# A nanobody against an XRE family transcriptional regulator

A methionine lies in the middle of a largely helical surface on this target, an XRE family transcriptional regulator, with aromatic rings to one side and an arginine to the other. All the structures and outcomes described here are computed predictions, and none has been measured.

Target sequence: MKTLDSFVEEYERIQPEMDVIRAIVDARISQNLTQKQLAERTGINQADISKLENGTRNPSLNLLKRLAEGMGMVLKIEFVPKAKV

Starting nanobody: QVQLVESGGGLVQPGGSLRLSCAASGFTISSYLTTWVRQAPGKGPEWIAVIFESGNIFRTDSTKGRFTISRDNAKNTLYLQMTSLKPEDTALYYCAKEDSSGRYAFYRGPGTQVTVSS

Predicted structure:
Amino acid sequence: MKTLDSFVEEYERIQPEMDVIRAIVDARISQNLTQKQLAERTGINQADISKLENGTRNPSLNLLKRLAEGMGMVLKIEFVPKAKV
Amino acid sequence: QVQLVESGGGLVQPGGSLRLSCAASGFTISSYLTTWVRQAPGKGPEWIAVIFESGNIFRTDSTKGRFTISRDNAKNTLYLQMTSLKPEDTALYYCAKEDSSGRYAFYRGPGTQVTVSS
């Protein structure tokens, strides 16, 4: 009853949100930026960056574009096939 | 060999607190996404919170403010601090580690039972 398959299905439901958060945090850290420094570069309130990074708010596409610009990075969005068999 | 062992569960009265532990071996806990999940009898699994490799935390709305995920990298251990416990929190709690491929596969432990009852 408590199978790994049931857990995987629940994880798949929320994974796109988690992937976006992971990408934002990883990108900021890769550029050696604090949340404060990213806020300064983008004009985005530091509290809002914190909320994005802890999953409290979903970012809009426009917000993702501003984050990428502030980090000096290119925003690339991919849809990849599921590799399950 | 990857292994996760949960502990710290038990019987607690409503309003009480518990801290669950998840001892990890066979991998470095800070190198992977790790998470707490719970499952009540007759219900599907419920995702509680995630801590990413970076240390950043994602948590679901259902337990926001009452449950806090954390880890101690020196002890290779994941924690769930639970406060203001309610009968609805009665469940088997288990920790899980994301597979190295970044796919939808997880390794999980056997779980620790939390029972909230007056």
């Amino acid at each position: 009853m408590k199978t790994l398959d049931s857990f995987v299905e629940e994880y798949e439901r929320i994974q796109p949100e988690m992937d976006v958060i992971r990408a934002i945090v990883d990108a900021r850290i890769s550029q050696n930026l604090t949340q404060k420094q990213l806020a300064e570069r983008t004009g985005i309130n530091q509290a809002d960056i914190s909320k994005l990074e802890n999953g409290t708010r979903n970012p809009s596409l426009n917000l993702l574009k501003r984050l990428a610009e502030g980090m000096g990075m290119v925003l690339k969005i991919e849809f990849v096939p599921k590799a399950k068999v | 060999q990857v292994q996760l062992v949960e502990s710290g569960g038990g019987l607690v009265q409503p309003g009480g607190s518990l801290r669950l532990s998840c001892a990890a071996s066979g991998f470095t806990i800070s190198s992977y996404l790790t998470t707490w999940v719970r499952q009540a009898p007759g219900k599907g699994p419920e995702w509680i919170a995630v801590i990413f490799e970076s240390g950043n935390i994602f948590r679901t709305d259902s337990t926001k403010g009452r449950f806090t995920i954390s880890r101690d990298n020196a002890k290779n251990t994941l924690y769930l601090q639970m406060t203001s416990l309610k009968p609805e929190d009665t469940a088997l709690y288990y920790c899980a580690k994301e597979d190295s491929s970044g796919r939808y596969a997880f390794y999980r432990g056997p779980g620790t039972q939390v029972t909230v009852s007056s």

Numbering runs sequentially along each chain rather than by an antibody scheme. Each design is made from the template, meaning the best design so far.

## CDR3 and the target's aromatic patch

Assuming the A96->I/R103->K design were built, would it bind better than the starting nanobody?

Probably not; they are predicted to be about even, so the template stays. Binder position 96 touches target F7 as either alanine or isoleucine, while K103 loses the arginine's faint contact with target Y11. Elsewhere, gains such as a backbone hydrogen bond from binder R59 to target N54 may offset some lost packing.

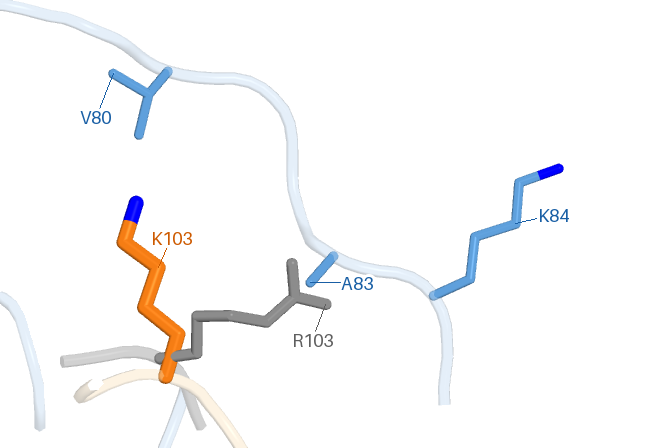
R103->K is shown with the old side chain in gray, the new one in orange, and target V80, A83 and K84 in blue. In every panel, a dashed line is a polar contact in that particular model; the text follows the consensus of the predictions, so the two can differ.

## CDR2 and the surface around target M18

Is V50->I/F58->V something I'd regret ordering?

No, predicted binding improves greatly, and this becomes the template. Binder I50 meets target M18 as valine did. V58 keeps the phenylalanine's contacts with target M18 and I21 but touches loop residue N54 in place of G55. A compact side chain may fit better between helix and loop, though this pair alone cannot assign the credit.

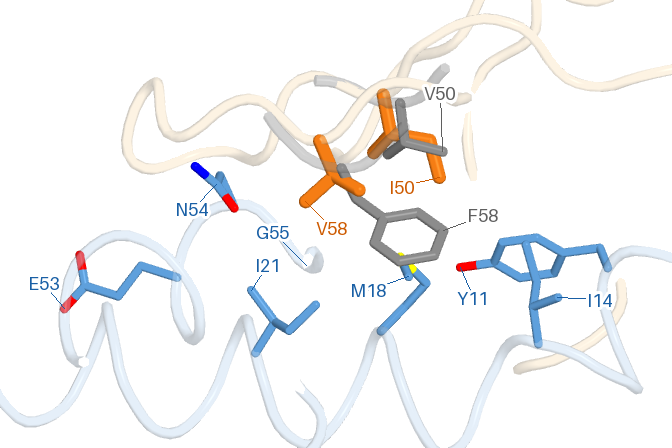
V50->I/F58->V is shown with target residues including M18, I21, N54 and G55.

Could you check whether S54->N/V58->F gives the target a stronger partner than the template?

No, a far weaker one is predicted. In the template, binder S54 grazes target V25, D26 and I29, while V58 sits against M18, I21 and N54. The new design cannot be placed reliably, so crowding by the restored ring is only a suspicion.

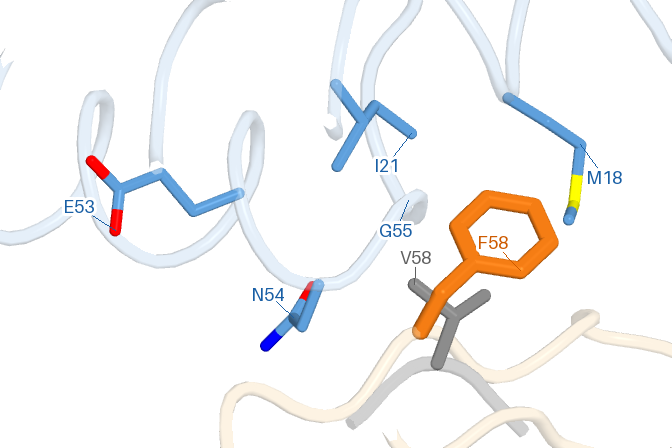
V58->F is shown with target M18, I21, E53, N54 and G55.

True or false: V58->Y/Y104->R would boost affinity.

False; predicted affinity falls sharply. A ring again replaces the valine beside target M18 and I21, and a positive charge replaces the tyrosine lying against target E12 and Q15. No dependable binding arrangement emerges to show which matters more.

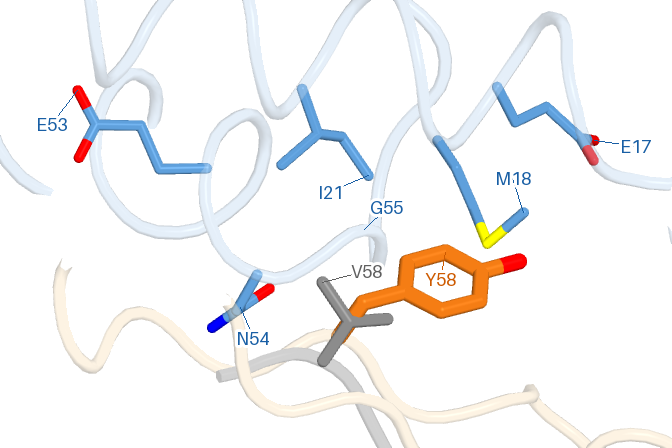
V58->Y is shown with target E17, M18, I21 and E53 through G55.

Does V58->L sacrifice binding strength?

Yes, modelled binding weakens, so valine stays. Leucine reaches the same target residues, M18, I21 and N54, but binder F52 loses its contact with I21. Both side chains are hydrophobic, which suggests that shape is the issue: the longer leucine may disturb the packing beside it.

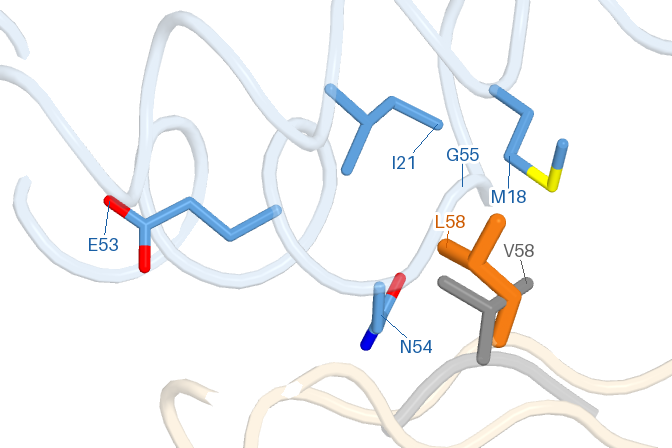
V58->L is shown with target M18, I21, E53, N54 and G55.

If L33->N/R103->K were built, would it beat the template?

Probably not; it is predicted to fall far short. Binder L33 rests against target R22, and in this template R103 forms a salt bridge with target D19. Asparagine offers less nonpolar surface, and lysine presents its charge differently, but without a trustworthy structure the cause remains open.

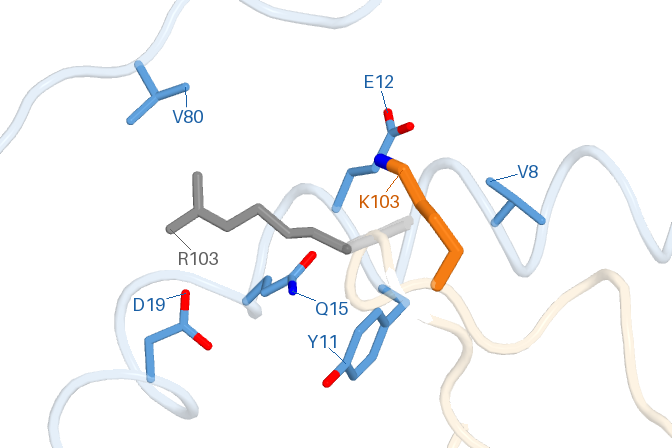
R103->K is overlaid on the template's pose, with target residues including Y11, Q15 and D19.

Would I regret ordering I50->M/S54->W?

Probably; computed binding gets much worse. A flexible methionine replaces the branched isoleucine against target M18, and a bulky tryptophan replaces the serine skimming target V25, D26 and I29. Either could upset the fit, and their new contacts are too uncertain to describe.

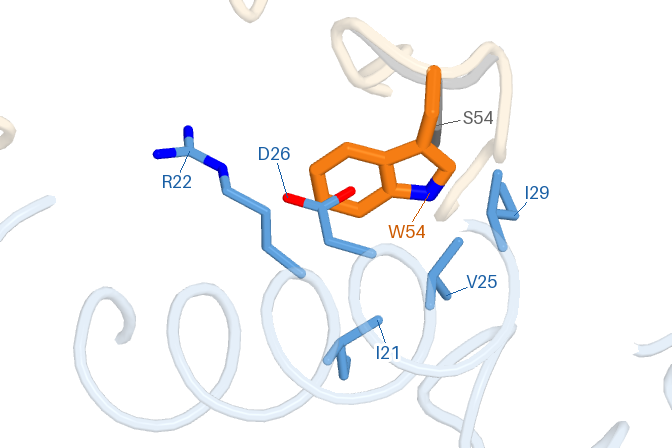
S54->W is overlaid on the template's pose, with target I21, R22, V25, D26 and I29.

## The loops facing target Y11 and R22

Does A105->V/F106->M give the target a stronger partner?

Yes, a stronger one is predicted, and both substitutions enter the template. Binder position 105 makes no lasting contact before or after. M106 keeps the phenylalanine's contact with target Y11 but leaves F7. Binder E98 now lies against Y11 too, although it also nears the like-charged target D19. CDR3 may be settling more favorably, through either substitution or both.

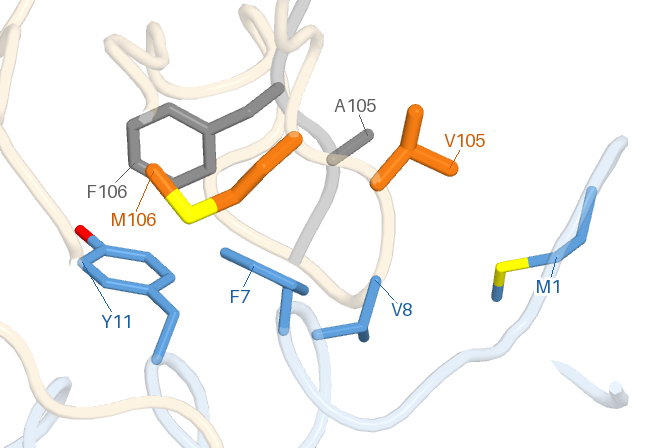
A105->V/F106->M is shown with target M1, F7, V8 and Y11.

True or false: V58->Y/Y104->R would raise affinity on this new template.

False; expected affinity drops steeply. Y58 touches target M18, I21, N54 and G55, just as valine does here. R104 keeps the tyrosine's contact with target E12 and adds Y11 and Q15. These contacts do not explain the loss, though it agrees with the other designs that enlarge position 58.

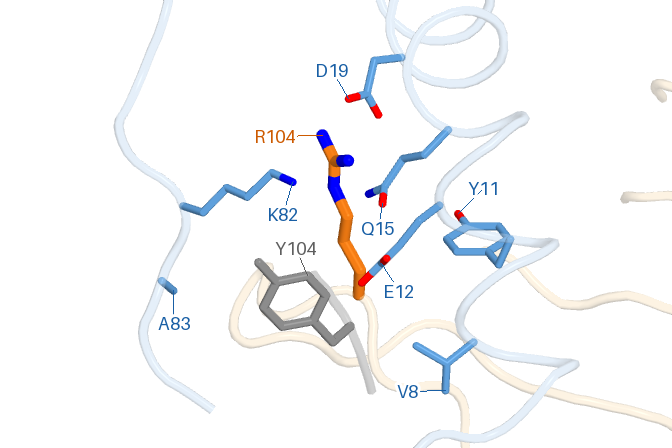
Y104->R is shown with target residues including Y11, E12, Q15 and D19.

Does S54->F/E98->I cost binding strength?

Yes, it is predicted to. F54 turns the serine's light touch on target V25, D26 and I29 into fuller packing. I98 still meets target Y11, but gives up the glutamate's hydrogen bond to it and the salt bridge with target R22. Those polar losses may outweigh the added packing.

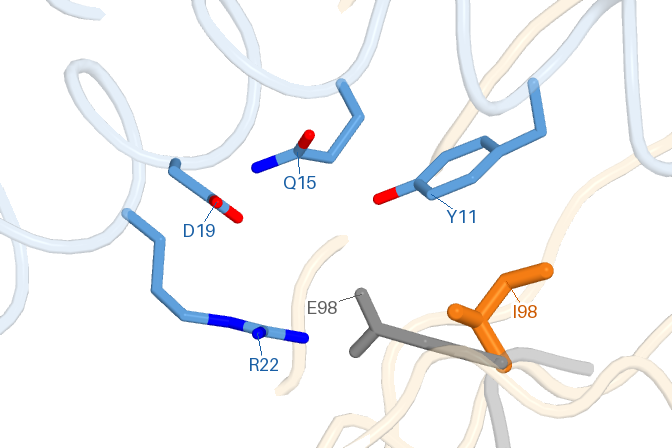
E98->I is shown with target Y11, Q15, D19 and R22.

Assuming E98->A alone were built, would it outdo the template?

Probably not; its predicted binding is weaker. Alanine only brushes target Y11, the hydrogen bond and R22 salt bridge disappear, and other CDR3 contacts rearrange. The glutamate's interactions appear to be worth more than any repulsion from target D19.

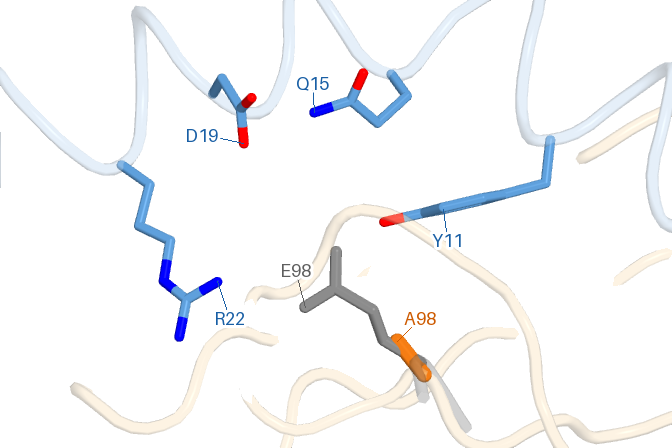
E98->A is shown with target Y11, Q15, D19 and R22.

Is E53->W/I57->S an order I'd regret?

Probably; modelled binding is far worse, with no reliable placement on the target. Binder E53 pairs with target R22 in the template, whereas I57 only skims the target's own E53 and N54. Losing the salt bridge is a plausible cause, but it is not tested alone.

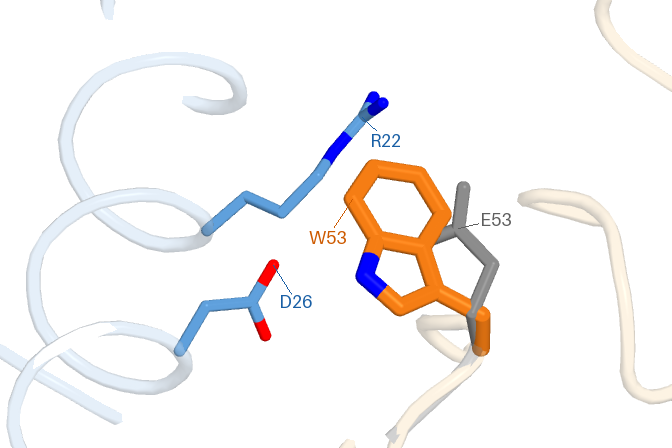
E53->W is overlaid on the template's pose, with target R22 and D26.

Could you check whether T35->Y makes the nanobody a stronger partner?

Yes, it is predicted to, and Y35 joins the template. The threonine in CDR1 has no consistent target contact, while tyrosine reaches target Y11. Binder W47 also gains contact with target M18. The longer aromatic side chain probably fills space that threonine leaves empty.

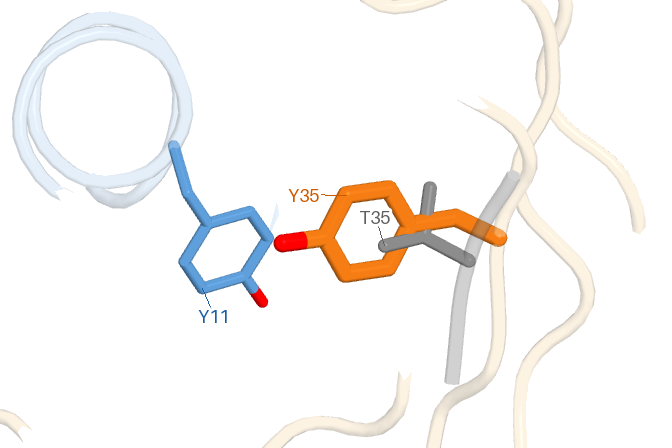
T35->Y is shown with target Y11.

## Across the helical face to the target's loop

True or false: N56->K would boost affinity.

False; computed affinity goes down. Binder N56 lies against target V25 and forms a hydrogen bond with the backbone of target E53. Lysine touches both residues but bonds to target N54 instead. The short amide's backbone bond seems the more valuable, perhaps because a flexible lysine is costlier to hold in place.

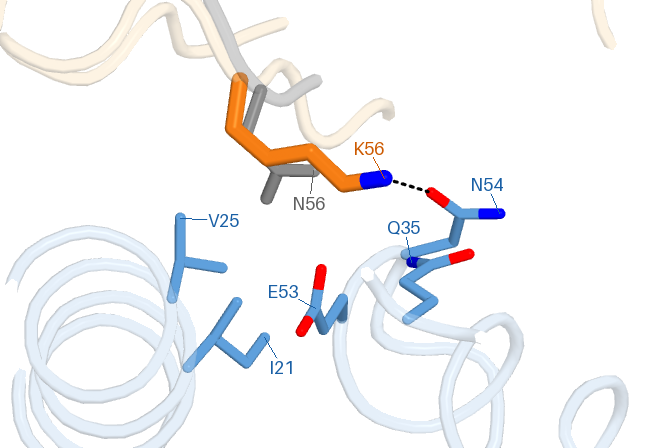
N56->K is shown with target I21, V25, Q35, E53 and N54.

Does I50->V sacrifice binding strength?

No, predicted strength is about the same, and the template keeps I50. Either branched side chain contacts target M18. This suggests that F58->V supplies most of the earlier gain from V50->I/F58->V, although the template has changed since then.

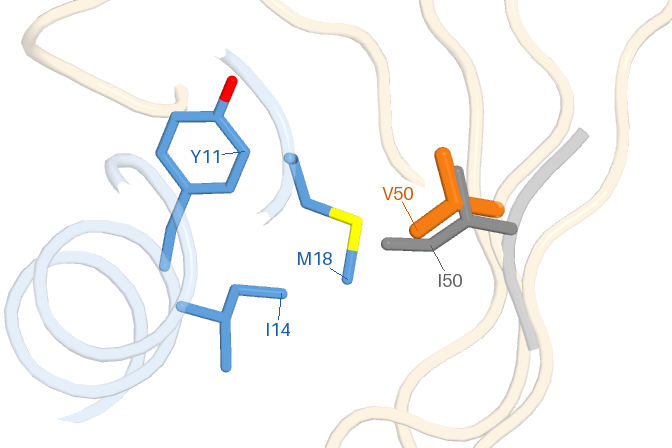
I50->V is shown with target Y11, I14 and M18.

Were L33->E/I57->T built, would it beat the template?

Probably not; it is expected to bind less well. Binder position 33 trades contact with target Y11 for a salt bridge with target R22, while binder E53 and E98 lose theirs to that arginine. Position 57 still only grazes target E53 and N54. The new acid seems to displace existing partners, though an effect of T57 cannot be excluded.

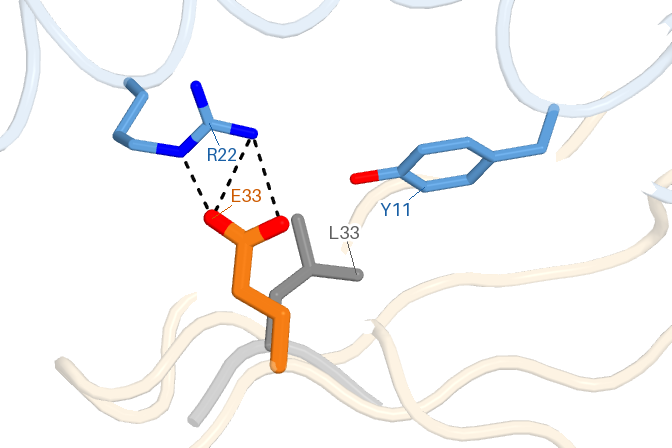
L33->E is shown with target Y11 and R22.

Would I regret ordering V58->F/M106->F?

Probably; predicted binding worsens greatly, and the template stands. Rings replace both the valine against target M18, I21 and N54 and the methionine that now lightly touches target F7 and V8. The resulting structure is too uncertain to interpret, but the outcome again fits a size limit at position 58.

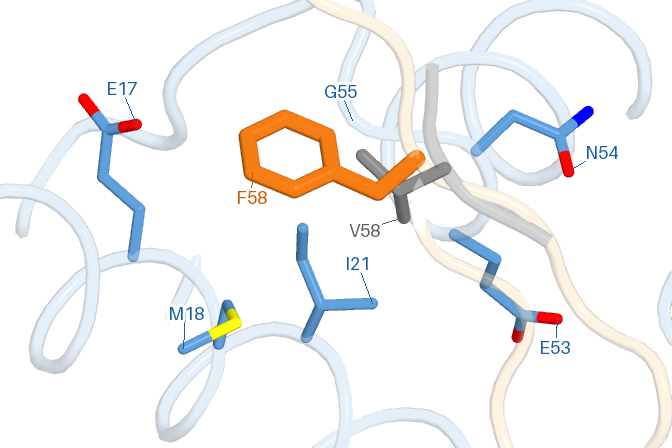
V58->F is shown with target E17, M18, I21 and E53 through G55.

## The whole interface

The best design carries T35->Y/V50->I/F58->V/A105->V/F106->M. It is predicted to bind far better than the starting nanobody, and its interface is modelled with confidence.

Final sequence: QVQLVESGGGLVQPGGSLRLSCAASGFTISSYLTYWVRQAPGKGPEWIAIIFESGNIVRTDSTKGRFTISRDNAKNTLYLQMTSLKPEDTALYYCAKEDSSGRYVMYRGPGTQVTVSS

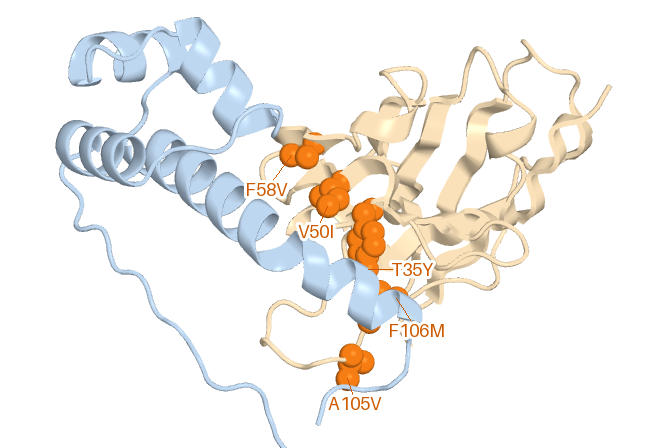
The final complex shows the target in pale blue and the binder in pale orange, with side chains that differ from the start as orange spheres.

Over target M18 and I21, the predictions favor compact hydrophobic residues: valine at binder position 58 and either isoleucine or valine at 50, alongside F52. Near target Y11, they favor tyrosine at binder position 35 and the V105/M106 pair in CDR3. Binder framework residues V37, Q39, P45, Y94 and R108 cover target F7, and W47 covers target I14 and M18, though no design tests alternatives there.

Among polar contacts, the predictions favor glutamate at binder position 98 for target Y11 and R22, asparagine at 56 for the target backbone and, less certainly, glutamate at 53 for R22. They argue against leucine or an aromatic ring at binder position 58, a nonpolar residue at 98 and lysine at 56. From paired substitutions only, they also caution against replacing binder L33 with a polar residue, including an acid that competes for target R22.